Designing a minibinder against GreA

The target is transcription elongation factor GreA from Chloroflexota.

Target sequence: MSDRPAYLTREGRAKLEAELEELSTKGRKDIAERINAAKELGDISESGEYEDAKNQQAHLEGRIREIKSILSRAQIIDEDTNGQNGNEVRIGSKVTVRIDGENEEETWTIVGSAEAKPREGKISNESPLGSALLGKRPRQKVTVQTPDGVMKMTIVKIQ

Starting binder sequence: SKEELLEEILEELKEIYDKIREEYEKKFRKRGVSEEDIERFKRRLAFAILLAMEEARAIVRKAQ

Co-folded model of the target and the binder:
């Protein structure tokens, strides 16, 4: 079920590896120190500081496991080395679109699901928006399913 | 289950879109707003909800 490859750029993999290293070393040490300090403040069962530290520990270990899982399934995708990729939208492409009827442009980077952060402009290749953009070329019209039906947009450029 | 939670969130987001779209279409027309501006509002709203749905998918996918 979770055996699918996690598609990463070289940069994306390097960032995850750096985060894993920091969490596994400095992160664990800092939270262990915080837990120990909270124990010395008194009644552990009623200490808000101890409970906060334990909650942080759980989040830390969960993130570590998640990163390890992603890296164990990673398949590296190459970014376009020409600077701007003008031919076709791929995973790793930074795509500028214009919704038909609008003057404003929107820019999205297509990434694998593990790297998706829509509020940072990184959309999954498996999402309605990302999948509709994959394989498309500049000036090509694209349709996307939305809550109100089909929305049309045009690819302005690919970087 | 994670899939049931996601379906509930997506359905609620669709209902929110429908409610806001319908209410504000009426308000805009009552005030004489052009059909072009009303259609632009609807497109921007639909796109915003689509992005919220993508955020919901990402959140649920990470849940245990």
């Amino acid at each position: 079920m979770s055996d699918r490859p996690a598609y990463l750029t070289r940069e994306g993999r390097a960032k995850l590896e750096a985060e894993l290293e920091e969490l596994s070393t400095k992160g664990r040490k800092d939270i262990a120190e915080r837990i120990n300090a909270a124990k010395e403040l008194g009644d552990i069962s009623e200490s808000g500081e101890y409970e906060d530290a334990k909650n942080q520990q759980a989040h830390l270990e969960g993130r570590i496991r998640e990163i390890k899982s992603i890296l164990s399934r990673a398949q590296i995708i190459d970014e376009d080395t020409n600077g701007q990729n003008g031919n076709e939208v791929r995973i790793g492409s930074k795509v500028t679109v214009r919704i038909d009827g609008e003057n404003e442009e929107e820019t999205w980077t297509i990434v694998g699901s593990a790297e998706a952060k829509p509020r940072e402009g990184k959309i999954s290749n498996e999402s309605p928006l990302g999948s509709a953009l994959l394989g498309k070329r500049p000036r090509q019209k694209v349709t996307v399913q939305t809550p109100d039906g089909v929305m049309k947009m045009t690819i302005v450029k690919i970087q | 289950s994670k899939e049931e939670l996601l379906e509930e969130i997506l359905e609620e987001l669709k209902e929110i879109y429908d409610k806001i779209r319908e209410e504000y279409e009426k308000k805009f027309r009552k005030r004489g707003v052009s059909e072009e501006d009303i259609e632009r509002f609807k497109r921007r709203l639909a796109f915003a909800i689509l992005l919220a749905m993508e955020e919901a998918r990402a959140i649920v996918r990470k849940a245990q």

Every structure and every effect on binding described here is a computational prediction, not a measurement.

Problem 1. How does A46I+L51K+E54S, all in the binder's second helix, compare with the starting design?

Solution. It ranks worse, so the start remains the incumbent, the best design so far. Neither can be placed reliably on the target, leaving no contacts to explain the difference.

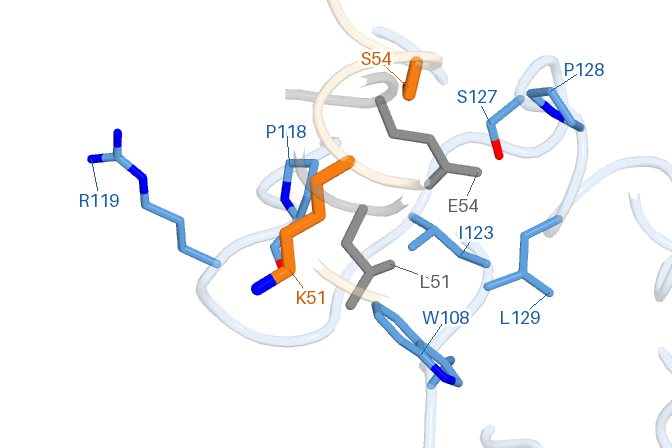
E54S and L51K with target Trp108, Pro118 and Ser127; close-ups show old side chains in gray, new ones in orange and target residues in blue. Each close-up shows one of several predicted models, with close polar atoms joined by dashes; the text counts only contacts that most of the models share.

Problem 2. What does F47D+E54P do in the same helix?

Solution. Predicted affinity falls, and the pair is dropped. The binding position is still uncertain, though proline may disrupt the helix.

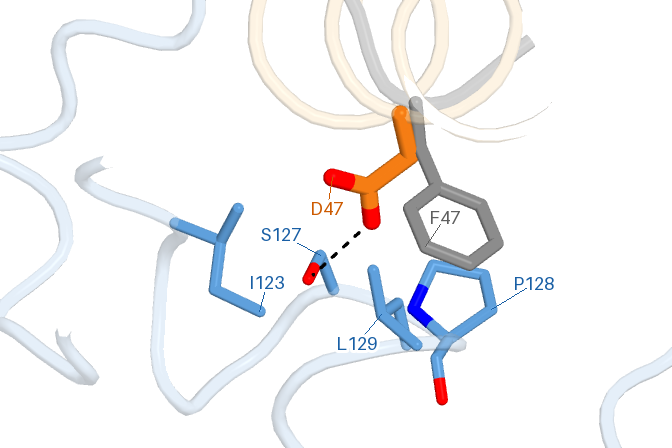
F47D with target Ile123, Pro128 and Leu129, the old binder laid onto the new pose.

Problem 3. What happens with F47W+L50F, which enlarges two hydrophobic side chains?

Solution. The design ranks far better and becomes the incumbent, now with a well-defined place on the target. Binder Trp47 lies against target Ile99, Glu106, Leu129, Met151 and Met153, and hydrogen bonds to Glu106. One helical turn away, binder Phe50 meets target Pro128, Leu129, Val144, Gln145 and Thr146. Large rings probably suit this mostly nonpolar surface, and tryptophan also offers a hydrogen bond donor. The two mutations share the credit.

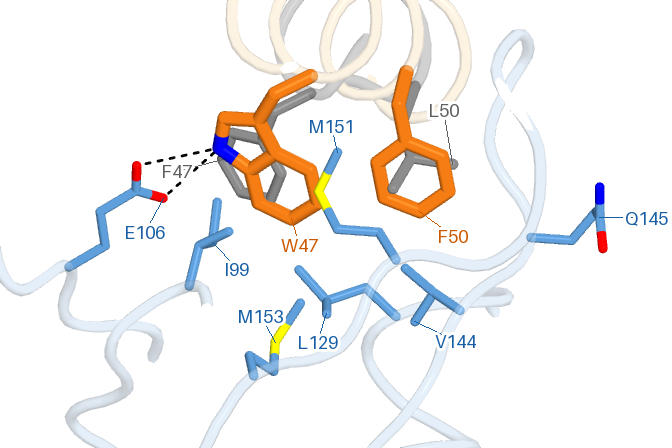
F47W and L50F with target Ile99, Glu106, Leu129, Val144 and Met151.

Problem 4. How does Y17K+K42I+E55D, spanning both helices, fare?

Solution. Predicted affinity falls sharply, and the incumbent stays. Binder Tyr17, in the first helix, rests on the target loop at Pro147 and Asp148, hydrogen bonding to the latter. Binder Lys42 grazes that aspartate, and binder Glu55 bonds to the backbone of target Arg119. The variant has no dependable placement, and blame cannot be assigned to one mutation.

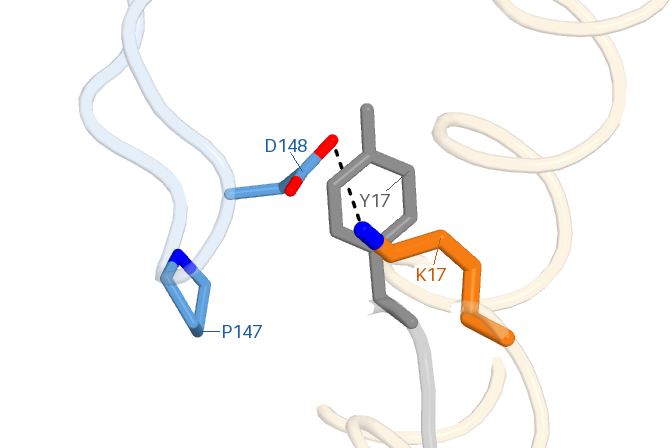
Y17K with target Pro147 and Asp148.

Problem 5. What about Y17H+E55Y+Q64E?

Solution. The ranking is about level, so nothing carries forward. Binder His17 still covers target Pro147 and Asp148 without the hydrogen bond, while binder Arg21 gains a salt bridge to Asp148. Binder position 55 trades its backbone bond for contact with target Pro118, which binder Glu54 leaves, and position 64 stops brushing target Glu66. Gains and losses may cancel.

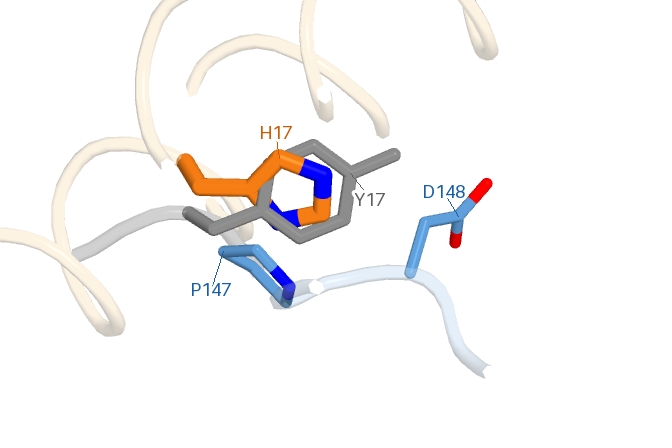
Y17H with target Pro147 and Asp148.

Problem 6. Where does Y17F+K42A+W47L rank?

Solution. It ranks far worse than the incumbent, with no clear binding position. Phenylalanine lacks tyrosine's hydroxyl for bonding to target Asp148, and leucine can neither match tryptophan's breadth nor donate a side-chain hydrogen bond to target Glu106. Either loss could matter.

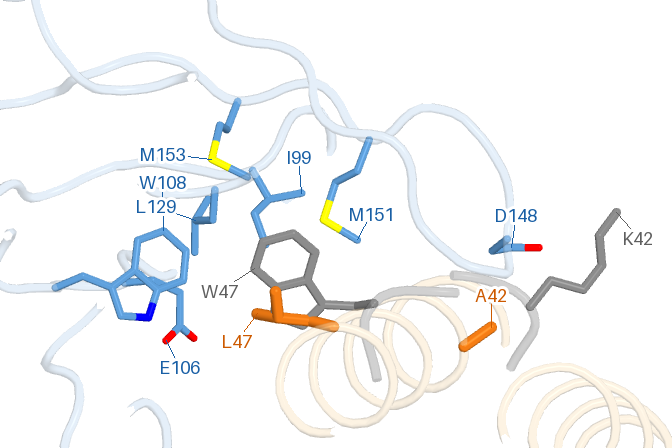
W47L and K42A with target Ile99, Glu106, Asp148 and Met151.

Problem 7. What follows from E11R+W47D+R57Y?

Solution. The set is predicted to diminish binding greatly and is discarded, its placement unresolved. Binder Glu11 has no steady contact to lose, while binder Arg57 lies on target Pro128. The likeliest culprit is W47D, which would put a negative charge among nonpolar residues and near target Glu106.

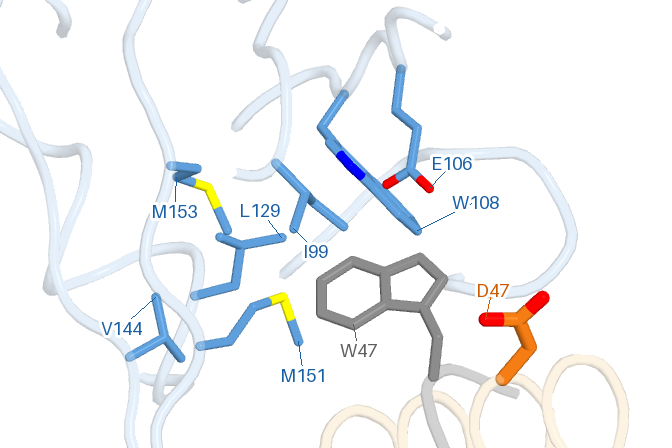
W47D with target Ile99, Glu106, Leu129 and Met153.

Problem 8. How does the second helix take R43V+A46L?

Solution. The variant ranks far worse and no longer docks convincingly. In the incumbent, binder Arg43 touches target Ile99, bonds to the Gly101 backbone and forms a salt bridge with Glu102; valine's side chain can make neither polar link. Binder Ala46 just reaches target Thr146, Pro147, Asp148 and Met151, so leucine may also crowd that spot.

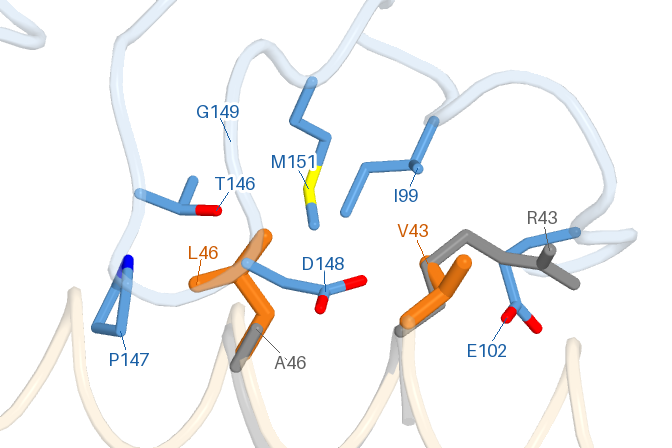
R43V and A46L with target Glu102, Thr146 and Met151, the variant laid onto the earlier design's pose.

Problem 9. What is the effect of W47N+L51M+R57H?

Solution. Predicted affinity falls steeply, and the incumbent holds. The modelled complex becomes unreliable. Small, polar asparagine is probably a poor substitute for binder Trp47, although the other mutations also replace contact residues: binder Leu51 on target Trp108, and binder Arg57 on target Pro128.

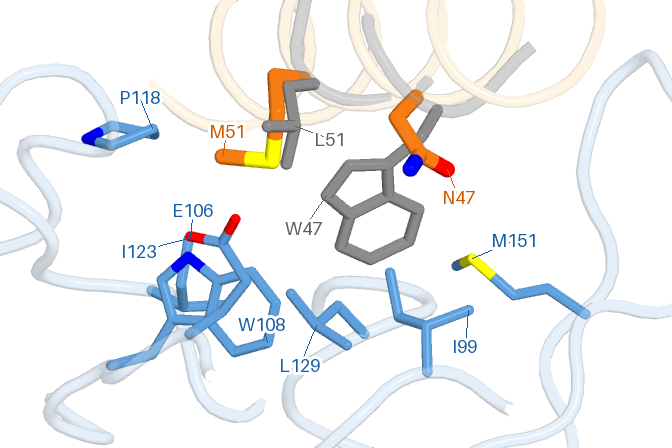
W47N and L51M with target Glu106, Trp108 and Leu129.

Problem 10. How does K42H+W47V compare?

Solution. It ranks far worse and finds no settled position. Binder Lys42 makes only glancing contact, so suspicion falls on shrinking Trp47. Leucine, aspartate, asparagine and valine there all accompany large losses, though none is tested alone.

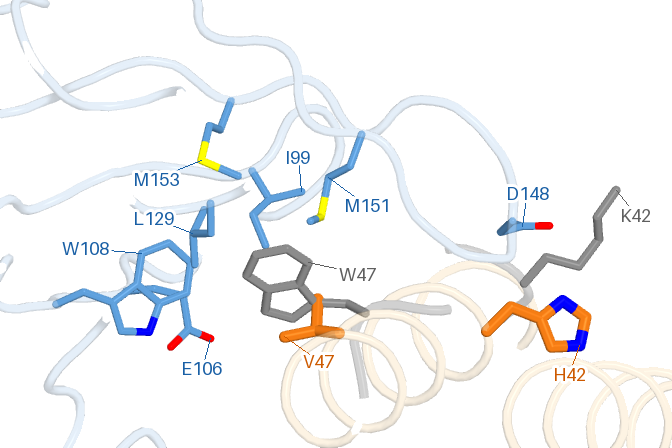
W47V and K42H with target Ile99, Glu106, Asp148 and Met153.

Problem 11. What comes of F50Y+E54P+A58E?

Solution. Predicted affinity falls far below the incumbent's, and the docking is uncertain. Binder Glu54 hydrogen bonds to target Ser127 and the Leu129 backbone; proline cannot do the same and may kink the helix. A hydroxyl on binder Phe50, or a charge where binder Ala58 meets target Pro118, could also be costly.

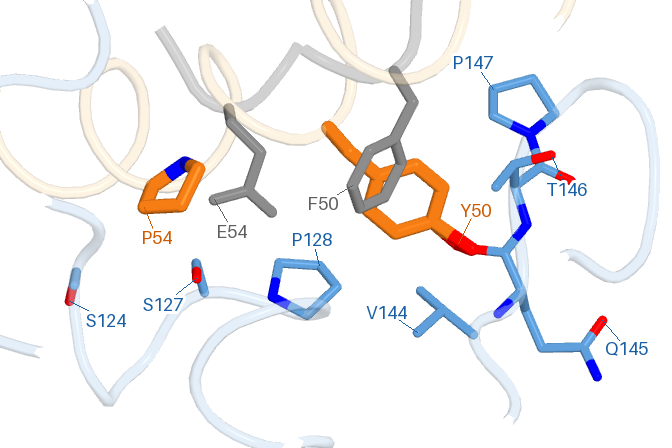
F50Y and E54P with target Ser127, Pro128 and Val144.

Problem 12. Where does L10Q+M53Y+R57Y land?

Solution. It ranks better and becomes the incumbent. Binder Tyr53 lies on target Pro128, whereas methionine touched Pro147. Binder Tyr57 keeps arginine's contact with target Pro128, extends over Glu126 and Ser127, and bonds to the Glu126 backbone. Aromatic rings often pack well against proline, which may explain the shared gain, and R57Y's presence here suggests it was not the main trouble in trial 7.

Binder position 10 stays off the interface. Elsewhere in the binder, Lys14 gains a bond to the backbone of target Pro147, Glu54 settles against target Leu129, and Arg44 loses its packing against target Glu102.

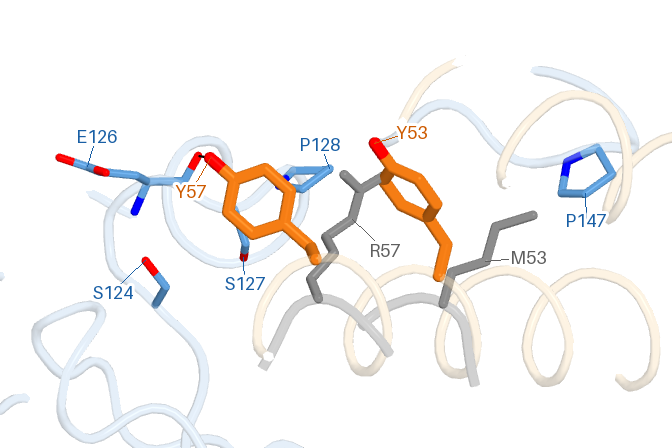
R57Y and M53Y with target Glu126, Ser127, Pro128 and Pro147.

Problem 13. What does F50I+E54N+K62Q change?

Solution. It is predicted to diminish binding greatly and is rejected. Binder Ile50 touches only target Met151, giving up phenylalanine's whole patch, and binder Asn54 still meets target Leu129 but loses glutamate's hydrogen bonds. Binder Asp18 also nears the like-charged target Asp148.

There are gains: binder Gln62 bonds to the target backbone at Ser113 and Ala114 as well as Ala116, binder Arg21 pairs with target Asp148, and binder Trp47 reaches target Trp108. These apparently cannot offset the losses at the center.

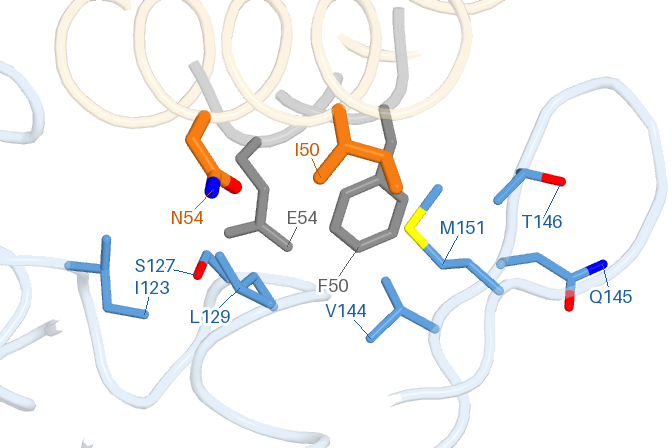
F50I and E54N with target Ser127, Leu129, Val144 and Met151.

Problem 14. How does A46E+Y57Q+A58E perform?

Solution. It ranks far worse, with no trustworthy placement, so the incumbent stands. The binder loses the ring that covers target Glu126 through Pro128, and two interface alanines become larger and charged. Glutamate at binder position 46 might also repel target Asp148.

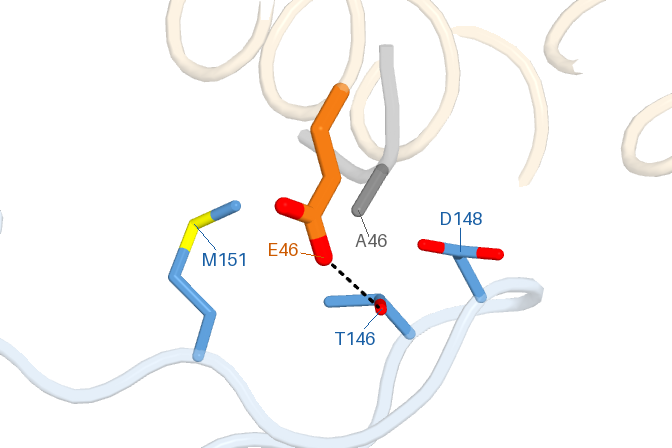
A46E with target Thr146, Asp148 and Met151.

Problem 15. What results from D37E+E39K+I49V in the second helix?

Solution. Predicted affinity rises, making this the incumbent. Binder Val49 touches target Pro147 just as isoleucine did, and binder positions 37 and 39 have no lasting target contact before or after. The contacts do not explain the gain.

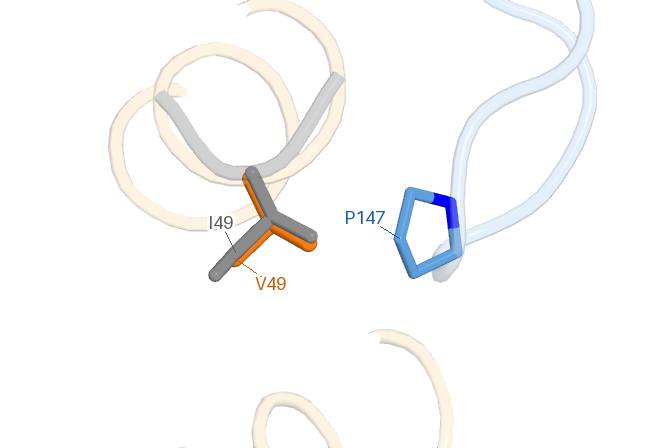
I49V with target Pro147.

Problem 16. What happens when R43H+R44H replaces two neighboring arginines?

Solution. The design ranks worse, so the arginines stay. Both histidines hydrogen bond to target Glu102, but the salt bridges to it disappear, as does the bond to the target's Gly101 backbone. Binder His43 and Ala58 pick up target Met151 and Ala116 respectively, while binder Trp47 loses target Leu129. Shorter and mostly neutral, histidine probably suits this acidic loop less well.

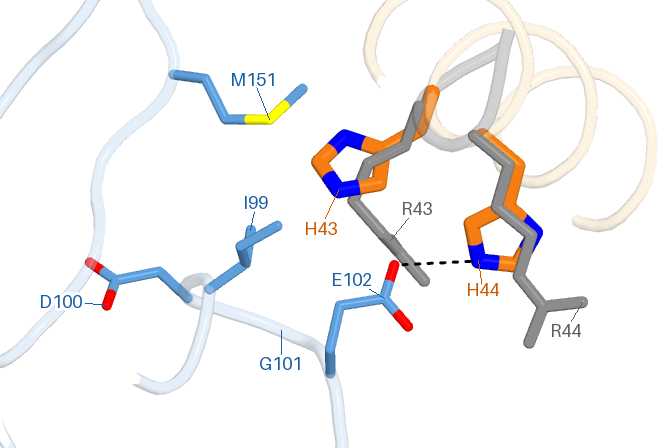
R43H and R44H with target Gly101, Glu102 and Met151.

Problem 17. How does F28L+I38V+R61M fare?

Solution. Predicted affinity is essentially unchanged, and the incumbent is kept. Binder positions 28 and 38 remain off the interface, and binder Met61 only skims target Glu126. A new salt bridge from binder Arg40 to target Glu102 and contact between binder Ala58 and target Ala116 bring no evident net benefit.

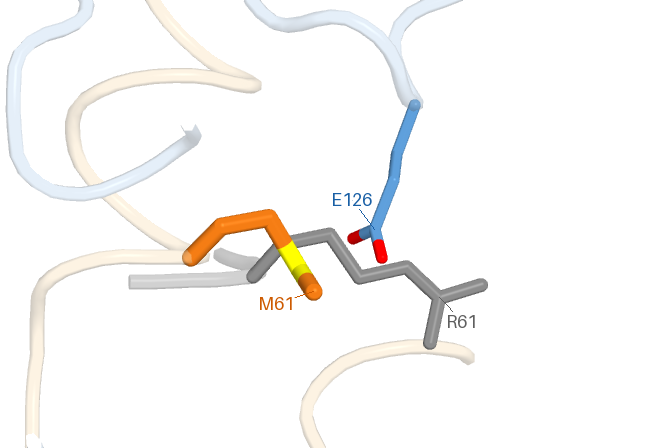
R61M with target Glu126.

The best design overall comes from trial 15 and ranks far better than the start, with a confidently predicted interface. It carries L10Q+D37E+E39K+F47W+I49V+L50F+M53Y+R57Y.

Final binder sequence: SKEELLEEIQEELKEIYDKIREEYEKKFRKRGVSEEEIKRFKRRLAWAVFLAYEEAYAIVRKAQ

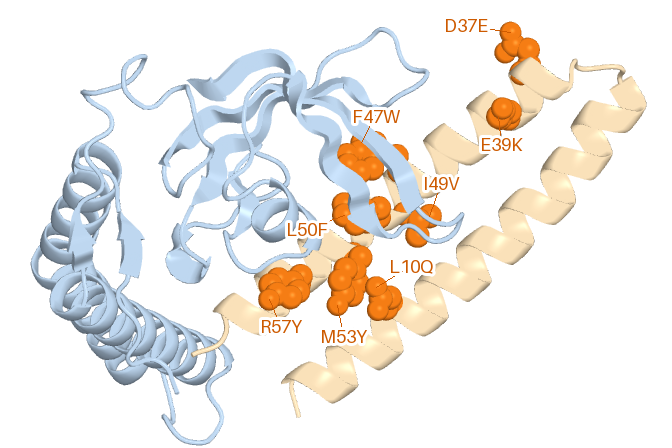
The whole final complex, with the target pale blue, the binder pale orange and side chains that differ from the start as orange spheres.

The predictions favor a binder whose second helix presents a row of aromatic rings. Trp47 covers the target's hydrophobic patch around Ile99, Leu129 and Met151 while bonding to Glu106, Phe50 sits by target Pro128 and Val144, and Tyr53 and Tyr57 gather around that same proline. Polar links accompany them: binder Arg43 and Arg44 supply positive charge for target Glu102, and binder Glu54 hydrogen bonds to target Ser127 and the Leu129 backbone.

Around this core, the favored binder keeps a ring at position 17 and a nonpolar residue at 49 against target Pro147, Leu51 against target Trp108, and small alanines at 46 and 58. The predictions argue against smaller residues at 47 or 50, proline at 54, loss of charge at 43 and 44, and bulky or acidic replacements for those alanines. Because every trial combines mutations, each of these single-position preferences remains an inference.